Designing a minibinder for a SEC-C domain-containing protein

The target is a SEC-C domain-containing protein from an Anaerolineae bacterium.

Target sequence: MMKISPNAPCPCGRGLKYKKCCGALHRGQPAVTPEDLMRSRYSAYALKNVAYIMKTTHPLSPHYQANPAAWEAQLKIFCDTTRFEKLNVLSTQKGSTPDEGYVTYRATMFQGTRDISSTERSLFRRLQGRWLYVEGK

Starting binder sequence: ESLETKLKKALKKLMNITKEEIEEMEKEISKLQKEFDKEKKKMAKDDYDYLYFLLNTLKNMFDFFKENGGKHSKNSHYPNPFLYQFLKKVLKNQ

Every structure and binding change described here is the prediction of a computational model, not an experimental observation.

1. What happens with Tyr84→Met, which puts a flexible chain in place of a ring in the binder's helix 5? Prediction: binding is essentially unchanged. Tyr84 only grazes target His63 and Gly136, whereas methionine packs against His63. Elsewhere, binder Phe64 gains target Ala70 and binder Asn80 loses target Phe78, so the shifts may cancel. The starting design remains the parent, the best design so far.

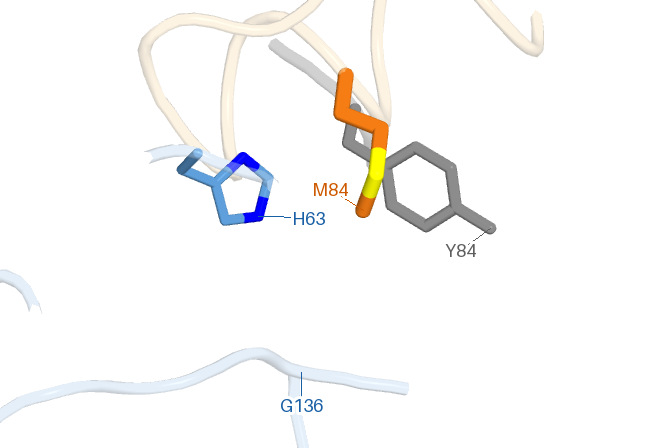
Tyr84→Met beside target His63 and Gly136, with the old side chain in gray, the new one in orange and target residues in blue. Each close-up shows one of several predicted models, with close polar atoms joined by dashes; the description keeps to bonds found in a majority of the models.

2. Does Asn56→Val, a nonpolar replacement in the binder's helix 3, make a difference? Prediction: the calculation shows no real preference. Both side chains rest against target Ile77, and making that contact greasier brings no evident benefit. Asn56 stays.

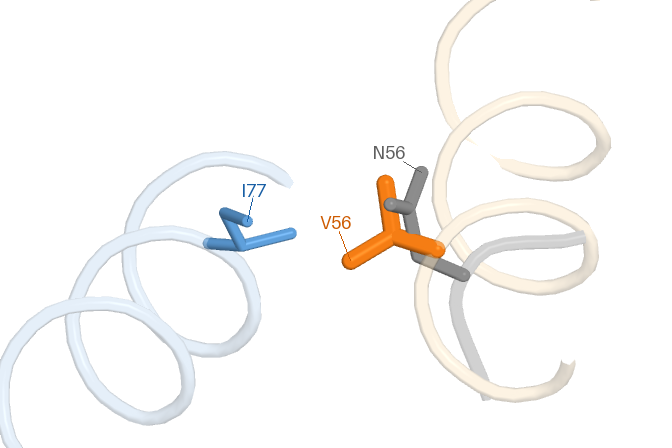
Asn56→Val beside target Ile77.

3. How does Pro79→Lys, a long, charged side chain in helix 4, fare? Prediction: it is disfavored by the calculation. Pro79 packs against target Gln74 and makes a backbone hydrogen bond to Trp71. Lysine loses that bond and merely brushes target His63, Gln65 and Gln74, while its binder neighbors Tyr78 and Pro81 lose their hold on His63. It may be too long to seat here, and the parent stands.

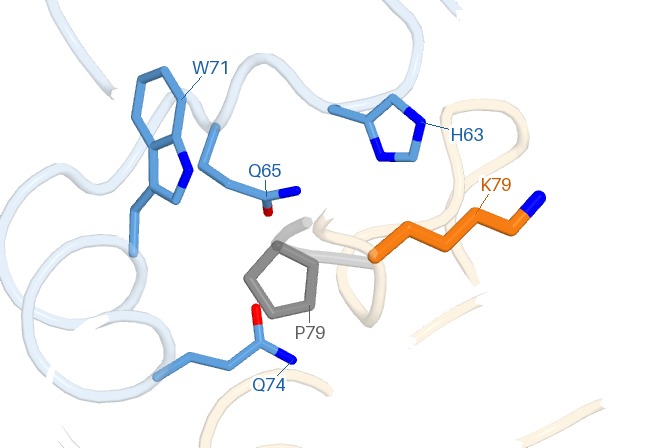
Pro79→Lys among target His63, Gln65, Trp71 and Gln74.

4. What about His77→Gln, also in helix 4? Prediction: the variant is about level with the parent. Neither side chain touches the target consistently, which probably explains the indifference. A new backbone hydrogen bond between binder Ser76 and target Gln65 brings no clear gain, and His77 is retained.

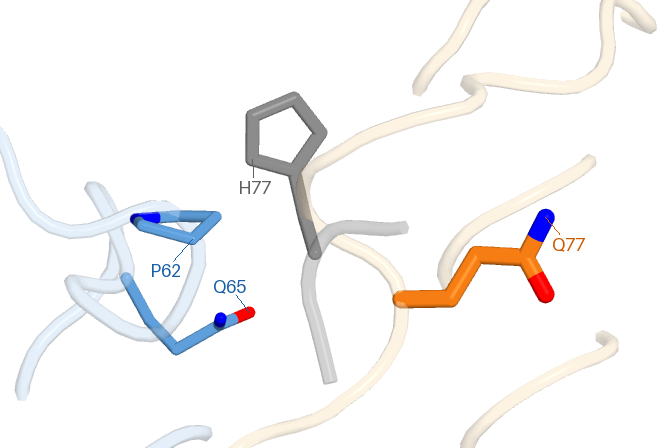
His77→Gln near target Pro62 and Gln65.

5. Does the form of a positive charge matter, as in Lys89→Arg in helix 5? Prediction: the effect on binding is negligible. Lysine hydrogen-bonds to the backbone of target Ser117 and lies near the like-charged Arg106. Arginine keeps the bond, sheds that close approach, and adds packing and backbone hydrogen bonding with target Ile116. The richer contacts do not explain the flat result, and Lys89 stays.

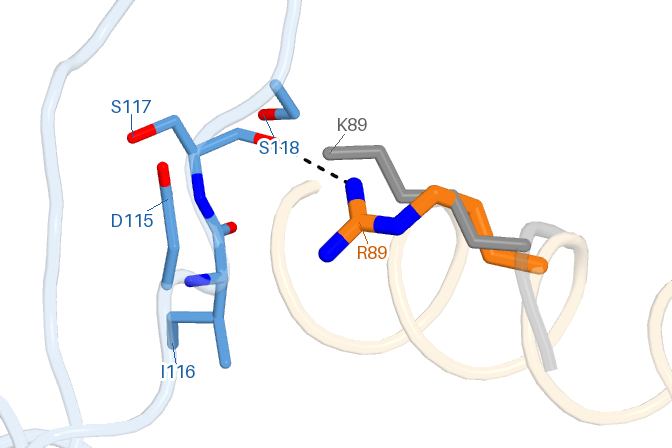
Lys89→Arg beside target Asp115, Ile116, Ser117 and Ser118.

6. What follows from Asn60→Phe, which places an aromatic ring on helix 3? Prediction: the mutation is favored by the calculation. Asparagine packs against target Gln74, while phenylalanine spans both Gln74 and Ala70, a turn apart on a target helix. Binder Thr57 also gains a hydrogen bond to Gln74. The ring plausibly covers nonpolar surface that the small amide leaves exposed, and this variant becomes the parent.

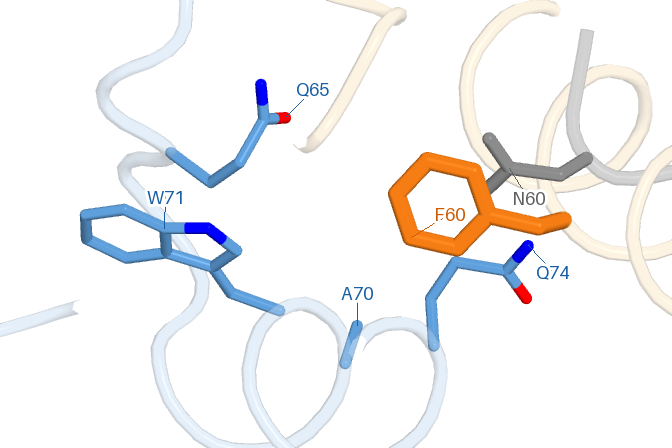
Asn60→Phe among target Gln65, Ala70, Trp71 and Gln74.

7. How does the new parent respond to Asn56→Ser, a smaller polar residue in helix 3? Prediction: binding hardly moves. Serine meets target Ile77 just as asparagine and valine do, suggesting that this position accepts a range of small side chains. The mutation is not kept.

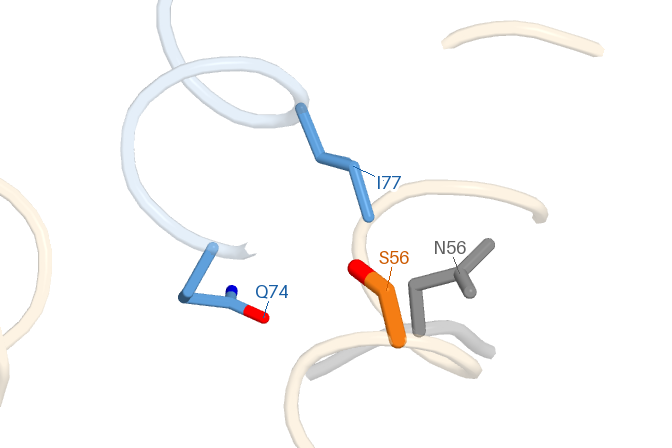
Asn56→Ser near target Gln74 and Ile77.

8. What comes of Glu4→Ala + Phe86→Tyr, in helices 1 and 5? Prediction: the pair is expected to impair binding. Alanine gives up the salt bridge from Glu4 to target Arg114. Tyrosine keeps the ring's contact with target Ile116 and adds a hydrogen bond to Gln111, but binder Tyr50 stops packing on Gln111. The lost charge pair or the intruding hydroxyl could be responsible, and the parent keeps both original residues.

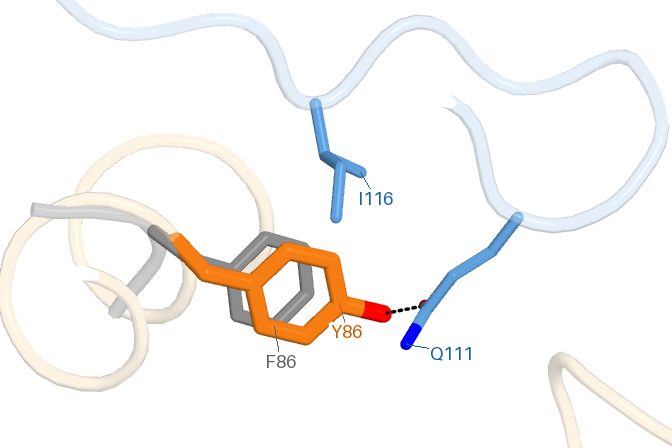
Phe86→Tyr beside target Gln111 and Ile116.

9. And Phe82→Met + Lys89→Asn, both in helix 5? Prediction: the calculation disfavors this combination. Phe82 sits in a hydrophobic pocket formed by target Tyr45, Phe78, Tyr105, Ala107 and Met109, and methionine no longer reaches Ala107. The shorter Asn89 loses the hydrogen bond to the backbone of target Ser117. Poorer pocket filling and shorter reach are both plausible costs, but they cannot be separated here. Neither mutation is carried forward.

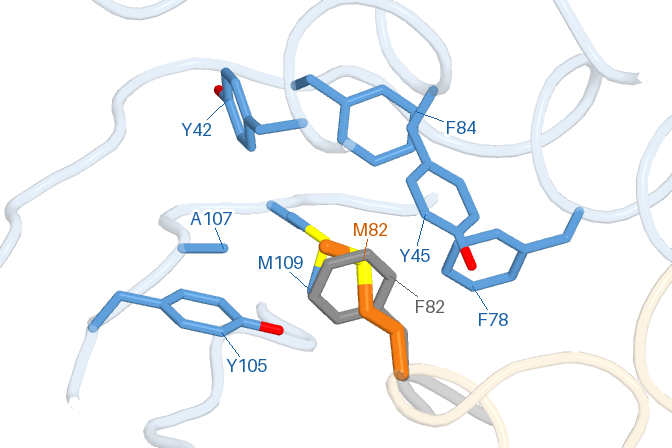
Phe82→Met among target Tyr45, Phe78, Tyr105, Ala107 and Met109.

10. What does Asp49→Pro do in helix 3? Prediction: it is expected to improve binding. Aspartate packs against target Thr81, and proline touches both Thr81 and Gln111. Elsewhere, binder His77 gains a hydrogen bond to the backbone of target Pro62, while binder Asp46 loses target Gly112. Proline often disrupts helices, but a compact, uncharged ring may suit this spot better than a carboxylate that prefers water. The variant takes over as parent.

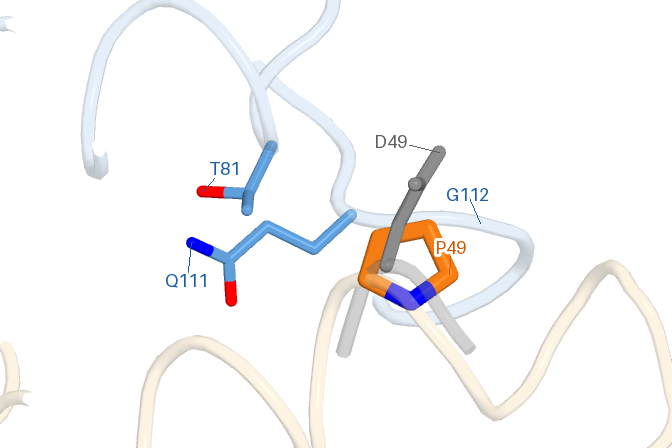
Asp49→Pro beside target Thr81, Gln111 and Gly112.

11. How do Asn75→Arg + Pro79→Ala fare together in helix 4? Prediction: the calculation favors the pair. In the parent, Asn75 has no stable partner. Arginine hydrogen-bonds to the backbone of target Ser61, Pro62 and Tyr64, packs against Pro62, and makes a backbone hydrogen bond with Gln65. Ala79, unlike lysine, preserves proline's contacts with target Trp71 and Gln74. Binder Tyr78 settles against target Pro62 and His63, although binder His77 loses its bond to Pro62. Arginine's long reach and hydrogen-bond donors suit a loop's exposed carbonyls, but neither mutation is tested alone, so the credit belongs to the pair. Both enter the parent.

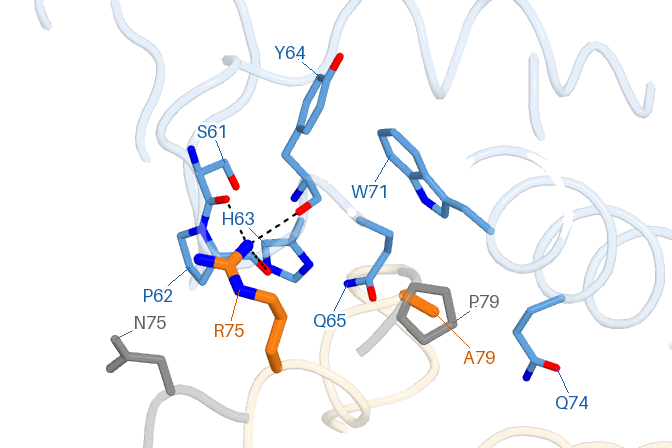
Asn75→Arg + Pro79→Ala along target Ser61 to Gln65, Trp71 and Gln74.

12. Does Lys71→Val, in the binder loop before helix 4, have any effect? Prediction: binding is impaired in the model. Neither residue has a steady target partner, so direct contacts do not explain this. Binder Arg75 loses its bond to target Ser61 and binder Phe53 leaves target Ile77, hinting that the branched valine may alter the loop and shift the binder. Lys71 is retained.

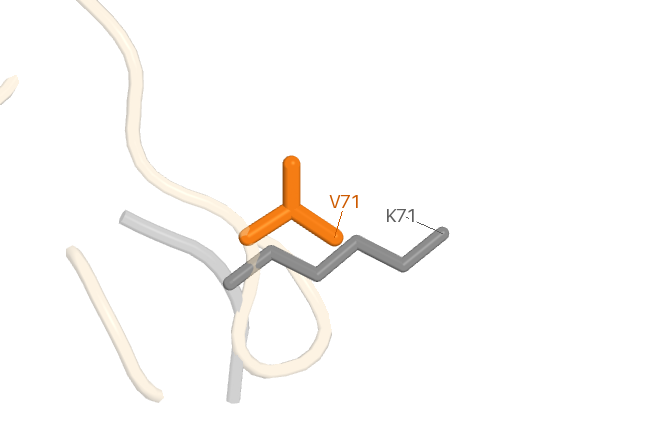
Lys71→Val, with no target residue close enough to be drawn.

13. What if an amide in helix 5 is shortened, with Gln85→Asn? Prediction: the calculation is indifferent. In this parent, glutamine only skims target Ser118. Asparagine hydrogen-bonds to it, and binder Phe82 also gains contact with it. The new bond may do little more than replace one to water, and Gln85 stays.

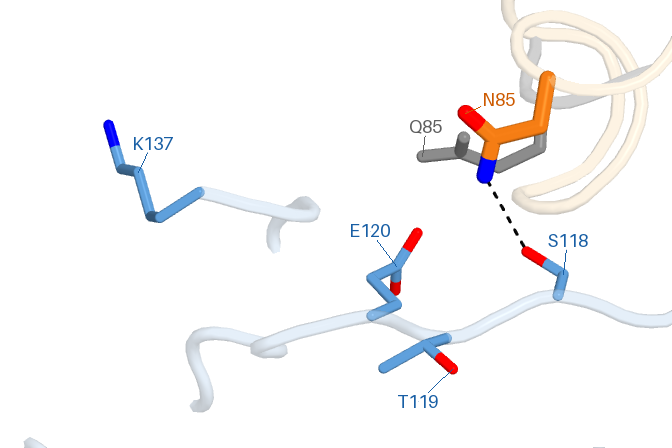
Gln85→Asn near target Ser118, Thr119, Glu120 and Lys137.

14. How does Leu83→Gln, a polar replacement in the same helix, compare? Prediction: it is disfavored by the calculation. Both residues make only glancing contact with target Gln74. However, binder Phe53 loses target Ile77 and Thr81, and binder Arg75 loses its bond to target Pro62, while binder Tyr50 gains target Ile116. Leucine may support the binder's own hydrophobic packing and so position its contact residues. The parent is unchanged.

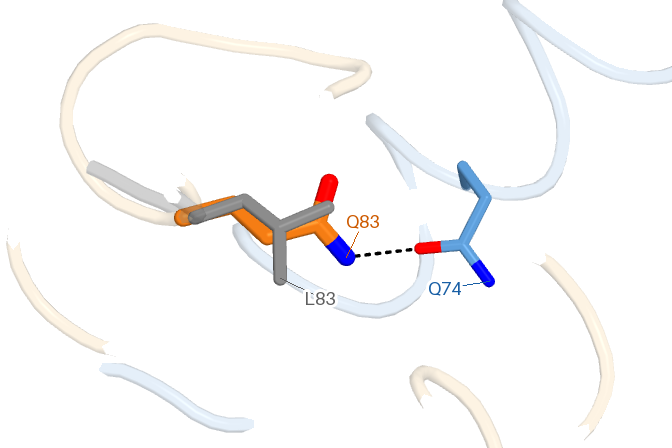
Leu83→Gln near target Gln74.

15. What happens when the two are combined as Leu83→Gln + Gln85→Asn? Prediction: the double mutation is expected to impair binding. Asn85 packs against target Ser118 and hydrogen-bonds to Glu120, while Gln83 still just grazes target Gln74. Binder Phe53 again leaves target Ile77, and binder Phe60 loses target Ala70. Since Gln85→Asn alone is neutral and Leu83→Gln alone is disfavored, the loss of leucine is the likely cause. The variant is set aside.

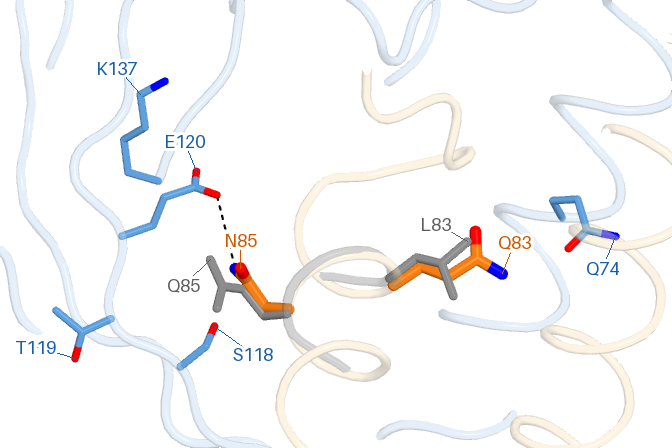
Leu83→Gln + Gln85→Asn near target Gln74, Ser118 and Glu120.

16. Does Asn56→Ser behave differently now that the parent carries Pro49, Arg75 and Ala79? Prediction: binding is again about the same. Serine keeps the contact with target Ile77, and a hydrogen bond gained between binder Thr57 and target Gln74 makes no clear difference. Asn56 remains.

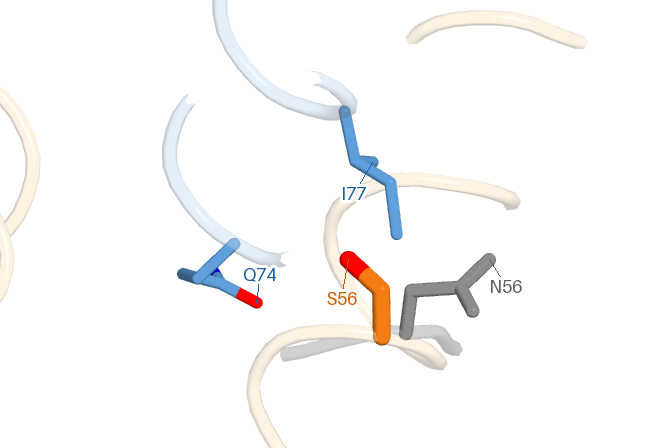
Asn56→Ser beside target Gln74 and Ile77.

The best design overall is variant 11, which carries Asp49→Pro + Asn60→Phe + Asn75→Arg + Pro79→Ala. It is predicted to bind far better than the starting design, and its interface is modelled with confidence.

Final binder sequence: ESLETKLKKALKKLMNITKEEIEEMEKEISKLQKEFDKEKKKMAKDDYPYLYFLLNTLKFMFDFFKENGGKHSKRSHYANPFLYQFLKKVLKNQ

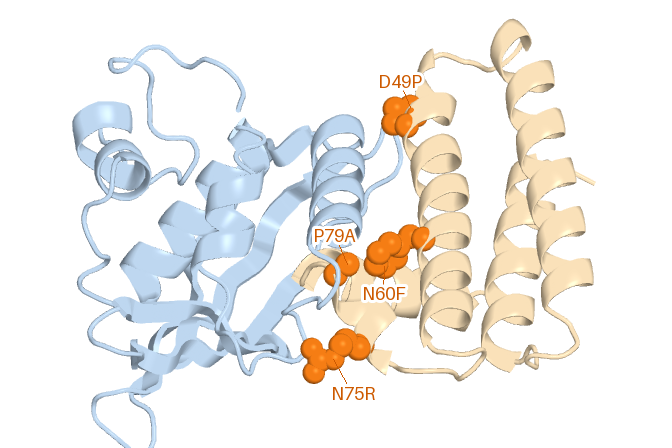
The final complex, with the target in pale blue, the binder in pale orange and the side chains that differ from the start as orange spheres.

What does this target want from a binder? Along the target helix from Ala70 to Thr81, the predictions favor nonpolar cover: an aromatic ring at binder position 60 and a compact proline at 49, with Phe53 lying between them. The target loop from Ser61 to Gln65 offers backbone hydrogen bonds, and the favored pairing there is a long donor, Arg75, with a small residue, Ala79, that preserves the backbone bond to target Trp71.

On the evidence of paired mutations only, the predictions also favor keeping binder Phe82 in the pocket of target Tyr45, Phe78 and Met109, Phe86 against target Ile116, Lys89 within reach of the target's Ser117 backbone, and Glu4 opposite target Arg114. Binder Tyr50, Tyr78, Asn80 and Pro81 also carry the modelled interface, but are untested.

Binder positions 56, 77, 84 and 85 tolerate the replacements tried, as does 89 with arginine, without predicted gain. The calculation argues against lysine at 79, glutamine at 83 and valine at 71, the last two showing that even residues with little or no target contact can matter to predicted binding.